# Tuning a minibinder against PilH, one side chain at a time

The target was PilH, a twitching motility two-component system response regulator from Gammaproteobacteria.

Target sequence: MSAIKTILIADDSQTERLYLSRILQDAGYQVIVATSGNEARILAETHQPDVIFLDIIMEDGDGYQTCRNLRRQPATATTPIIMVSSKSNPVDMQWAKKLGANHYLVKPYTPGAILAQLTAL

Starting binder sequence: SLTIREQLQVALAEYQEIHRSLAREKRSLIADQGEFADQNEFRELFSELIGLIRIAEGRIADTERKLA

Backbone model:
């Protein structure tokens, strides 16, 4: 597996973006932030991040649709996607898996849980 | 601590939100059908999603019966 250098975060919450960015930056990663599913698709295609953290609930878009679209874009079709959600319901997890998400991370999370997701890729 | 009725009301609201989210995803998936080069891939995703929606509907109905 190639070394992870650049990580994209897609979340419409400024507080959550800042928290996750801080964790990843302190661990030495370059972080790109998107505030919507559409912005995430554009930035992922342009910057070719090594990993995408994708929040399921975004006000103007559905994280599921974004995950599905990223998997169908050639430039991002194999980019690891970690779905992030406050929902731990098996139905949501099953759908995320079917769409091709690599991991599913339930909020609230710790710095250790975030970094463990990256080492498990 | 929540009473049994309060626990059922919380569960019902959660299942209703899951159902709304999956219904929204269904509309989005249908709108994106033309972007699938392999229509068997579309059909497999659609079938899975419909099954999950039916699970959520069943849980809503079960919870409503317990609250009635």
């Amino acid at each position: 597996m190639s070394a992870i250098k650049t990580i994209l975060i897609a979340d419409d919450s400024q507080t959550e973006r800042l928290y996750l960015s801080r964790i990843l930056q302190d661990a030495g990663y370059q972080v790109i932030v998107a505030t919507s599913g559409n912005e995430a698709r554009i930035l992922a295609e342009t910057h070719q991040p090594d990993v995408i953290f994708l929040d399921i609930i975004m006000e103007d878009g559905d994280g599921y649709q974004t995950c599905r679209n990223l998997r169908r874009q050639p430039a991002t079709a194999t980019t690891p996607i970690i779905m992030v959600s406050s929902k731990s319901n098996p139905v949501d997890m099953q759908w995320a898996k079917k769409l091709g998400a690599n991991h599913y991370l339930v909020k609230p999370y710790t710095p250790g849980a975030i970094l463990a997701q990256l080492t498990a890729l | 601590s929540l009473t049994i009725r309060e626990q059922l009301q919380v569960a019902l609201a959660e299942y209703q939100e899951i159902h709304r989210s999956l219904a929204r995803e269904k509309r989005s998936l249908i709108a994106d059908q033309g972007e699938f080069a392999d229509q068997n891939e579309f059909r497999e995703l659609f079938s899975e999603l419909i099954g999950l929606i039916r699970i959520a509907e069943g849980r809503i109905a079960d919870t409503e019966r317990k609250l009635a």

All structures and mutation effects described here were predicted by computer rather than measured.

## The first helix and target Arg68

The predicted effect of mutating binder glutamate 25 to tyrosine was strongly detrimental to binding. In the starting design, Glu25 formed a salt bridge with target Arg68, packed against target Tyr64 and Trp95, and hydrogen-bonded to that tryptophan, although it also lay near the target's negative Asp62. The variant could not be placed reliably on PilH, probably because a bulky, neutral ring could not replace the carboxylate. The starting design remained the parent, the best design so far and the basis for the next variant.

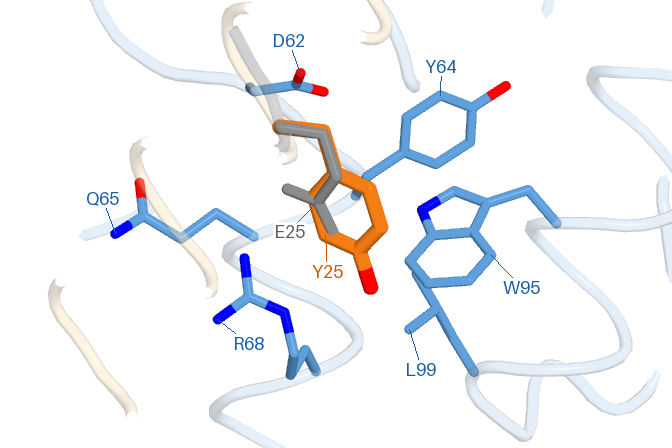
Glutamate 25 to tyrosine, laid onto the parent's pose, with the old side chain gray, the new one orange, and target residues including Asp62, Tyr64, Arg68 and Trp95 blue. Dashes in these pictures mark polar contacts in a single prediction; the text goes by what most predictions agree on, which may be fewer bonds.

With binder leucine 29 changed to glutamine, the parent was predicted to be the better binder by far. Leu29 had rested against target Arg68, whose long side chain offers a nonpolar surface as well as a charge. No dependable complex emerged for the variant, suggesting that a polar amide was a poor partner for that surface.

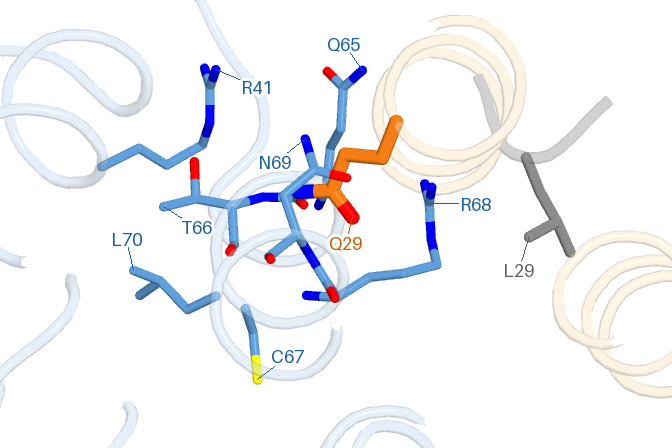
Leucine 29 to glutamine, laid onto the parent's pose near target Gln65, Arg68 and Asn69.

Under the mutation of binder glutamate 25 to glutamine, predicted binding was worse, and the binder's placement became uncertain. Glutamine keeps roughly the same shape and can still hydrogen-bond, but it has no charge. The salt bridge to target Arg68 was apparently worth more than any relief from repulsion by target Asp62.

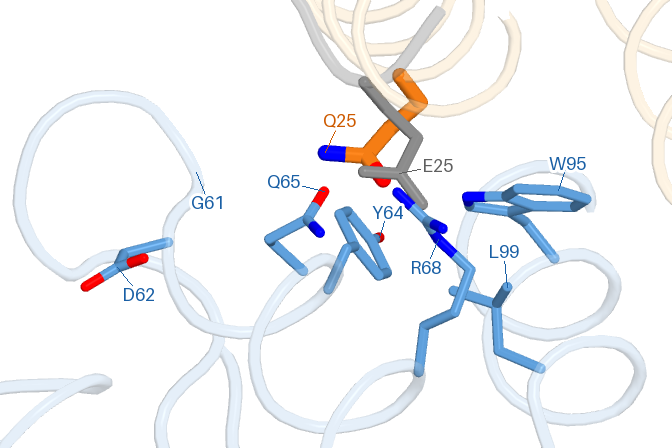
Glutamate 25 to glutamine, with target Asp62, Tyr64, Arg68 and Trp95.

## Around target Lys87, Trp95 and Arg68

Changing binder glutamate 17 to aspartate left predicted binding about the same, and the parent was retained. Both side chains only grazed target Lys87. With the charge preserved and so little contact at stake, the shorter reach seemed to matter little.

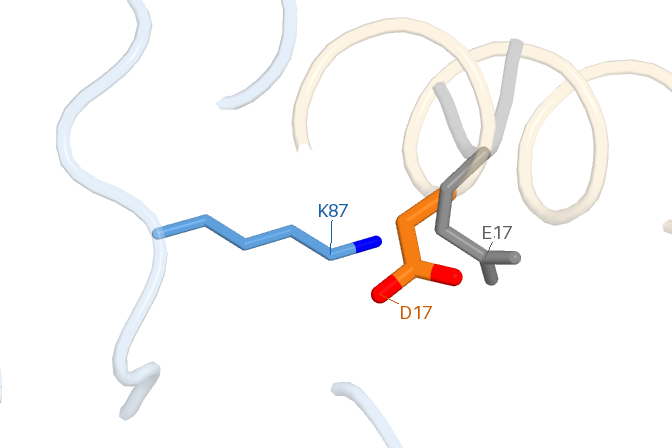
Glutamate 17 to aspartate, beside target Lys87.

Here is what mutating leucine 49 to tryptophan did to the binder: it sharply lowered predicted affinity. Leu49, on the second helix, had packed against target Trp95, and the variant had no convincing bound arrangement. Both side chains are hydrophobic, so the likely problem was fitting a large, rigid indole into a space suited to leucine.

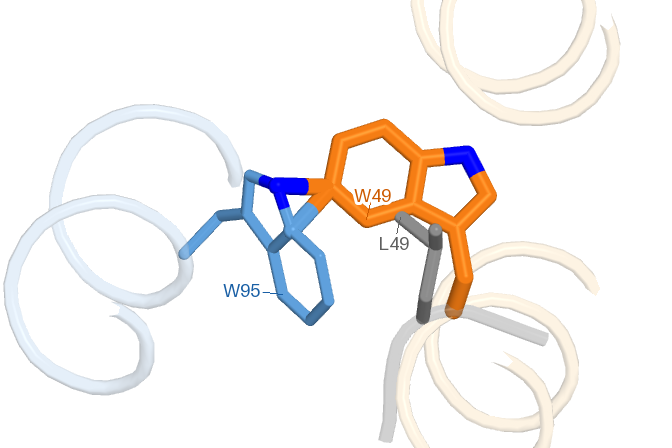
Leucine 49 to tryptophan, beside target Trp95.

The mutation of binder aspartate 32 to histidine seemed to hurt modelled binding badly. Asp32, on the first helix, had joined Glu25 in pairing with the positive charge of target Arg68. Histidine is larger and mostly neutral, which may explain why the variant found no well-defined position on the target.

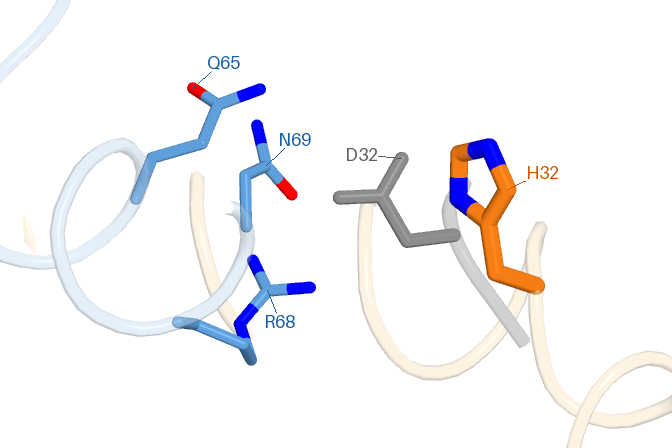
Aspartate 32 to histidine, with target Gln65, Arg68 and Asn69.

## The second helix, from target Lys98 to Asn89

The computed effect of changing binder glutamate 44 to lysine was detrimental to binding. Glu44 had lain against target Lys98 and formed a salt bridge with it. The variant's geometry was too uncertain to read, but reversing the charge presumably turned an attraction into a repulsion.

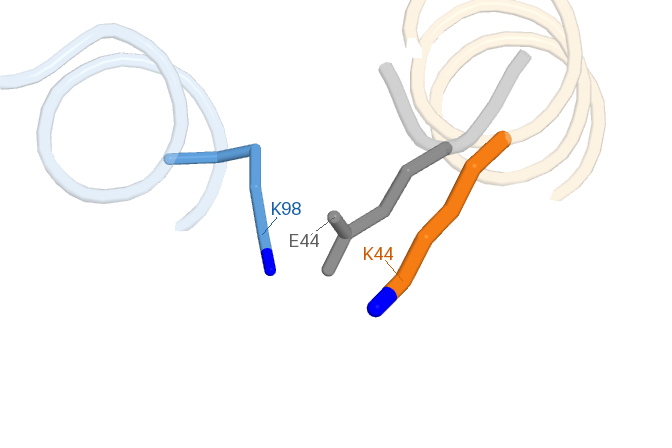
Glutamate 44 to lysine, beside target Lys98.

When binder glutamate 44 went to aspartate instead, the variant outperformed the parent in predicted binding and became the new parent. Asp44 kept the salt bridge to target Lys98 but no longer packed against it. Together with the lysine result, this suggested that negative charge mattered more here than packing. The contacts did not explain why the shorter acid did better.

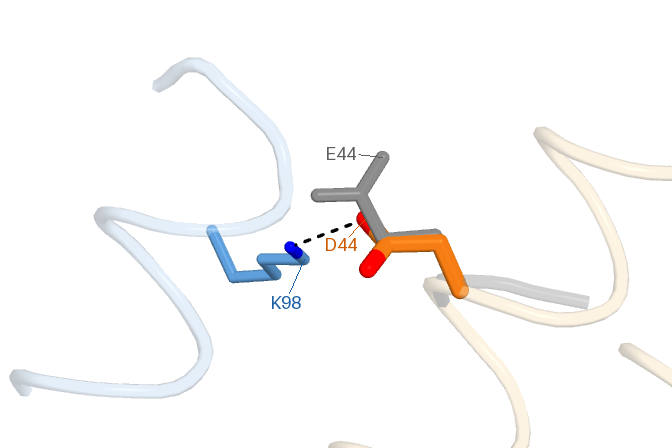
Glutamate 44 to aspartate, beside target Lys98.

Under the mutation of binder arginine 59 to glutamine, predicted binding was better. Arg59 had made no consistent contact with PilH, whereas Gln59 hydrogen-bonded to Asn89 in a target loop. Binder Leu22 also regained the packing against target Val91 seen in the starting design. A compact amide, able to donate and accept hydrogen bonds, plausibly suited the asparagine better than a long, charged chain. Gln59 was carried forward with Asp44.

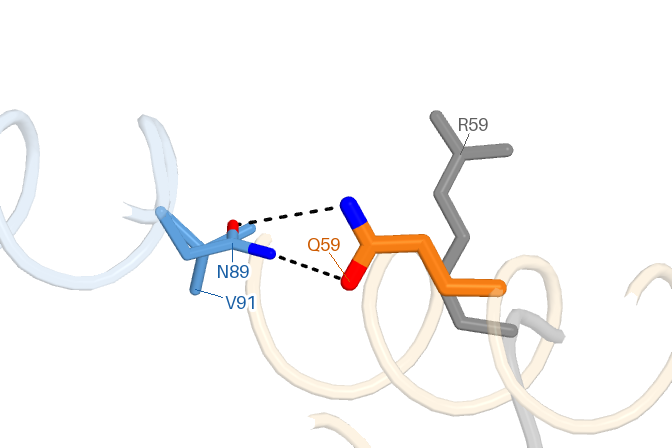
Arginine 59 to glutamine, with target Asn89 and Val91.

## The turn beside target Arg72

Mutating binder phenylalanine 36 to leucine lowered predicted binding. This residue sat in the loop after the first helix and packed against target Arg72 in both forms, but the variant lost a hydrogen bond between binder Asp32 and target Gln65. An aromatic face may have suited the arginine better, or helped to position the neighboring helix. Phe36 stayed.

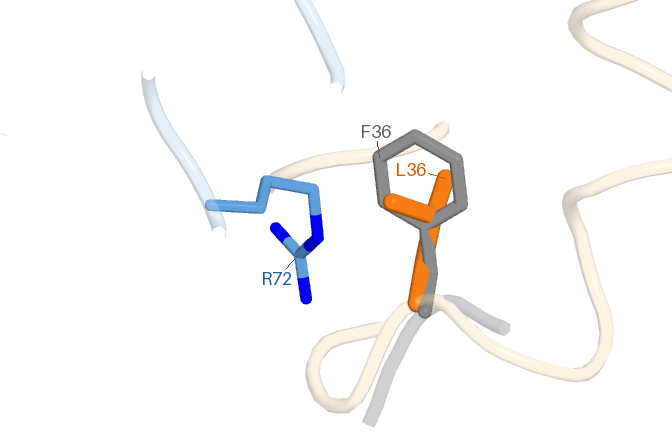
Phenylalanine 36 to leucine, beside target Arg72.

As for changing binder glutamate 35 to glutamine, it kept predicted affinity essentially unchanged and was not adopted. This residue, at the end of the first helix, made a backbone hydrogen bond with target Arg72 both before and after. That bond evidently did not need the side chain's charge.

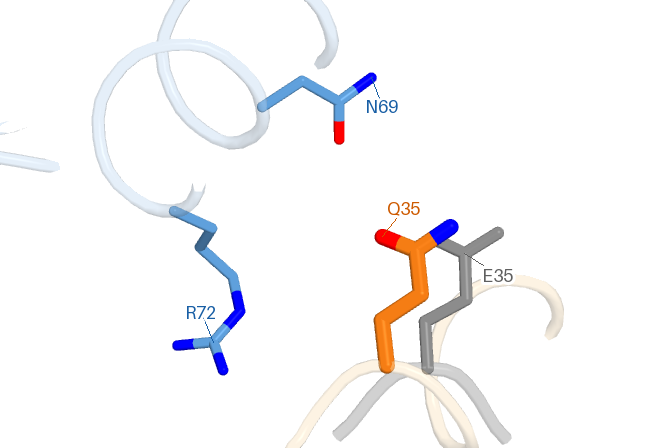
Glutamate 35 to glutamine, with target Asn69 and Arg72.

## Along the first helix

Binder glutamate 17 to aspartate, now tried alongside Asp44 and Gln59, again seemed neutral for predicted binding. Glu17 had brushed target Ile57 and Lys87, and Asp17 kept only the faint contact with the lysine. The position appeared to be peripheral, and the parent stayed as it was.

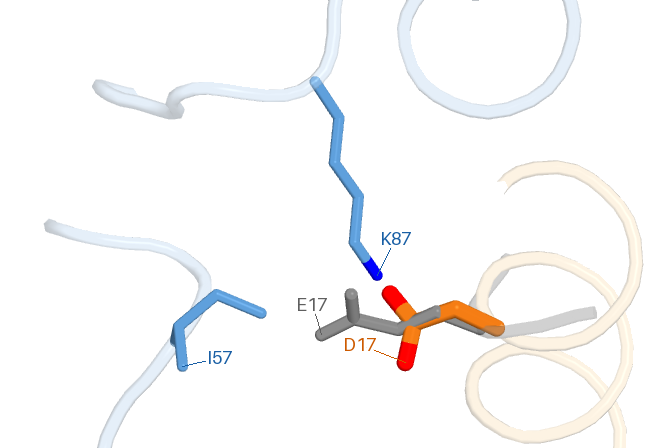
Glutamate 17 to aspartate, with target Ile57 and Lys87.

The predicted effect of binder leucine 29 to glutamine in this parent was severely detrimental. Leu29 had still been lying against target Arg68, and without it the binding mode was again unresolved. The gains on the second helix had apparently not made this packing dispensable.

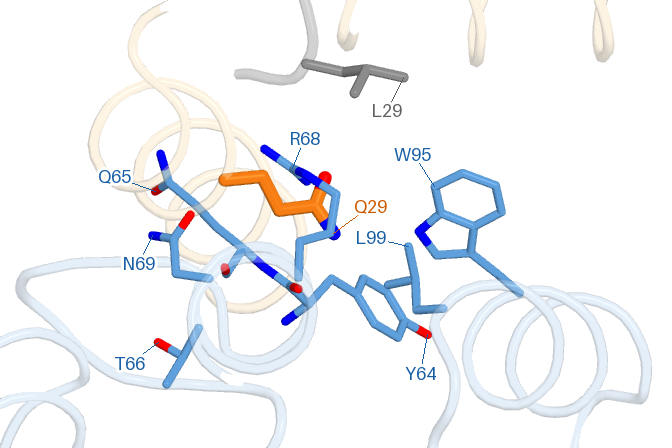
Leucine 29 to glutamine, laid onto the parent's pose near target Tyr64, Arg68, Trp95 and Leu99.

With binder glutamate 25 mutated to phenylalanine, the parent remained much the better predicted binder, and the variant gave no trustworthy complex. A ring might look like a natural neighbor for target Tyr64 and Trp95. However, phenylalanine can supply neither the salt bridge to target Arg68 nor the hydrogen bond to Trp95. Like tyrosine and glutamine before it, it pointed to a need for the carboxylate.

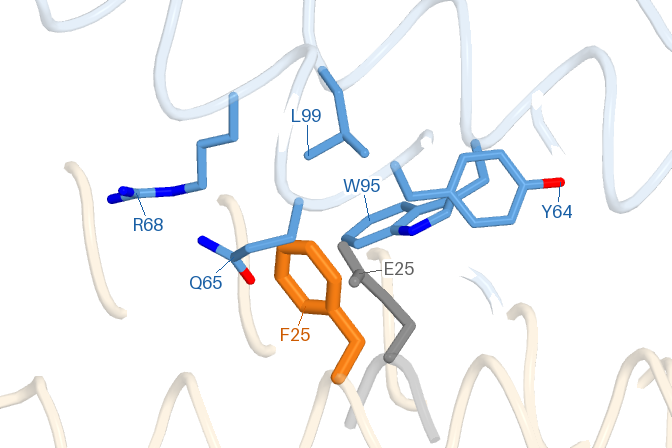
Glutamate 25 to phenylalanine, with target Tyr64, Arg68 and Trp95.

## The target helix from Val91 to Lys98

Under the mutation of binder isoleucine 55 to alanine, predicted binding was largely unaffected, so Ile55 was kept. Alanine gave up the packing against target Val91, while binder Ile18 shifted its contact from target Asp92 to Val91. Binder Leu52 also lost touch with target Gln94, and binder Gln59 lost its hydrogen bond to target Asn89. The shift at Ile18 may have compensated, but the contacts did not fully explain why these losses cost so little.

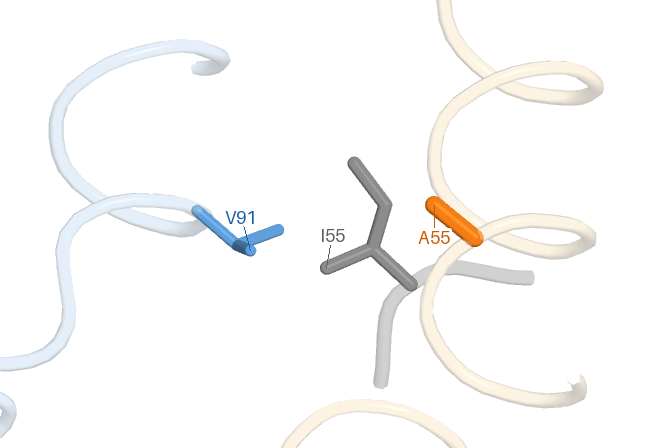
Isoleucine 55 to alanine, beside target Val91.

Changing binder glutamate 48 to methionine lowered computed binding. Glu48 had packed against target Trp95 and Lys98, and Met48 kept those contacts while also reaching target Gln94, so packing alone did not account for the result. One possibility was that negative charge near Lys98 helped even without a direct salt bridge.

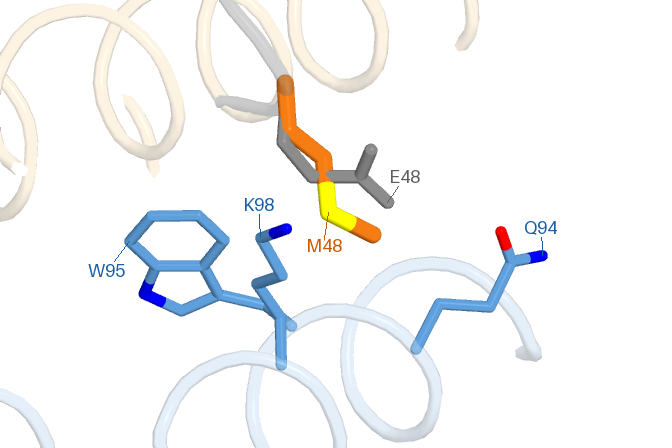
Glutamate 48 to methionine, with target Gln94, Trp95 and Lys98.

The mutation of leucine 22 to serine did this to the binder: it greatly reduced expected affinity. From the first helix, Leu22 had made a hydrophobic contact with target Val91. Serine was probably too short and too polar to cover the valine, and the variant could not be positioned with any certainty.

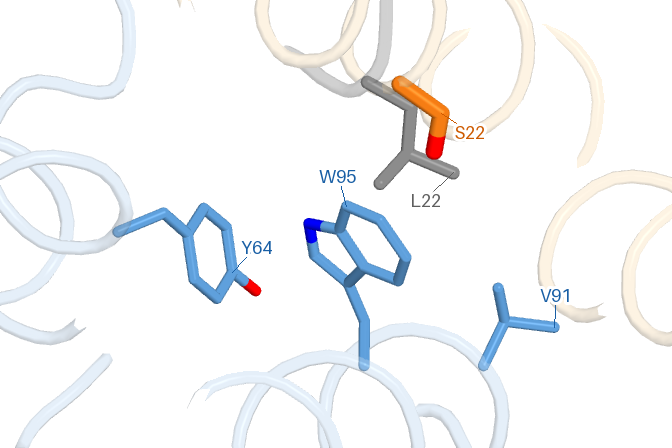
Leucine 22 to serine, with target Tyr64, Val91 and Trp95.

## The first helix, from target Arg68 to Asn89

Binder leucine 29 to threonine seemed very harmful to predicted binding, leaving no reliable picture of the complex. Threonine is shorter, more polar and less comfortable in a helix than leucine. Since glutamine had also fared badly, the simplest reading was that target Arg68 favored a nonpolar partner here.

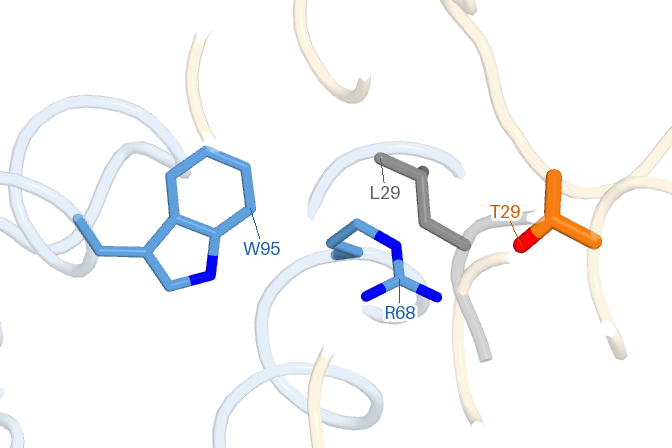
Leucine 29 to threonine, laid onto the parent's pose near target Arg68 and Trp95.

The predicted effect of mutating binder isoleucine 18 to serine was strongly favorable to binding, and the mutation was kept. Ile18 had pressed a hydrocarbon side chain against target Asn89 and Asp92, both polar. Ser18 still packed against Asn89 and now hydrogen-bonded to both residues. Its small hydroxyl probably satisfied polar groups that isoleucine had merely covered. Serine had been costly one helical turn away at binder position 22, where the partner was a valine.

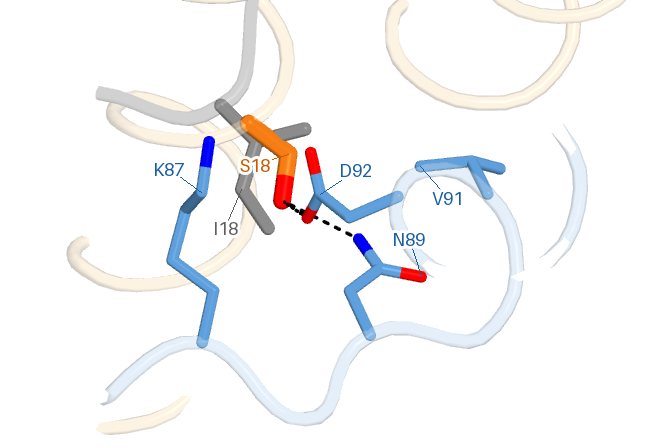
Isoleucine 18 to serine, with target Lys87, Asn89, Val91 and Asp92.

## The whole interface

The best design overall combined glutamate 44 to aspartate, arginine 59 to glutamine and isoleucine 18 to serine. It was predicted to bind far better than the starting design, and its interface was modelled with confidence.

Final binder sequence: SLTIREQLQVALAEYQESHRSLAREKRSLIADQGEFADQNEFRDLFSELIGLIRIAEGQIADTERKLA

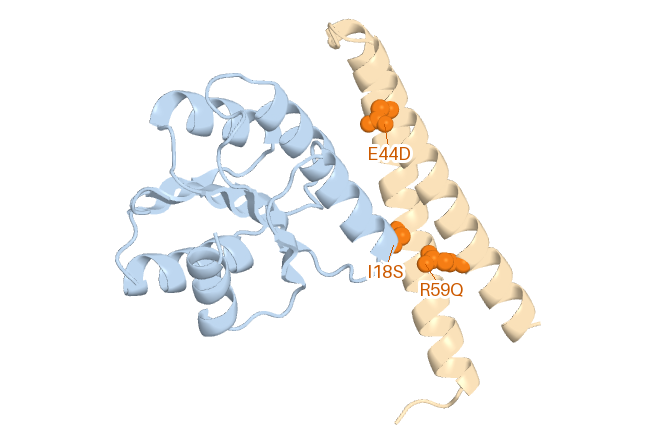
The final complex, with the target pale blue, the binder pale orange, and the changed side chains Ser18, Asp44 and Gln59 as orange spheres.

The predictions favored a binder that met PilH's positive side chains with acids and close packing. Target Arg68 took salt bridges from binder Glu25 and Asp32, with the nonpolar Leu29 alongside. Target Lys98 paired with an acid at binder position 44, preferably aspartate, and glutamate did better than methionine at position 48. Target Arg72 preferred phenylalanine to leucine at binder position 36, and in the final design it also formed a salt bridge with binder Glu41.

Over target Val91 and Trp95, the favored surface was a set of binder leucines at positions 22, 45, 49 and 52, although only 22 and 49 were tested. Beside that patch, target Asn89 and Asp92 called for hydrogen-bonding partners: a small serine at binder position 18 reached both, and glutamine at 59 reached the asparagine. Binder positions 17, 35 and 55 tolerated the mutations tried.

The predictions argued against removing the binder's negative charge at 25 or 32, reversing it at 44, putting polar side chains at 22 or 29, or crowding 49 with a large ring. They rewarded keeping those charged and nonpolar contacts intact while giving the target's polar edge polar partners.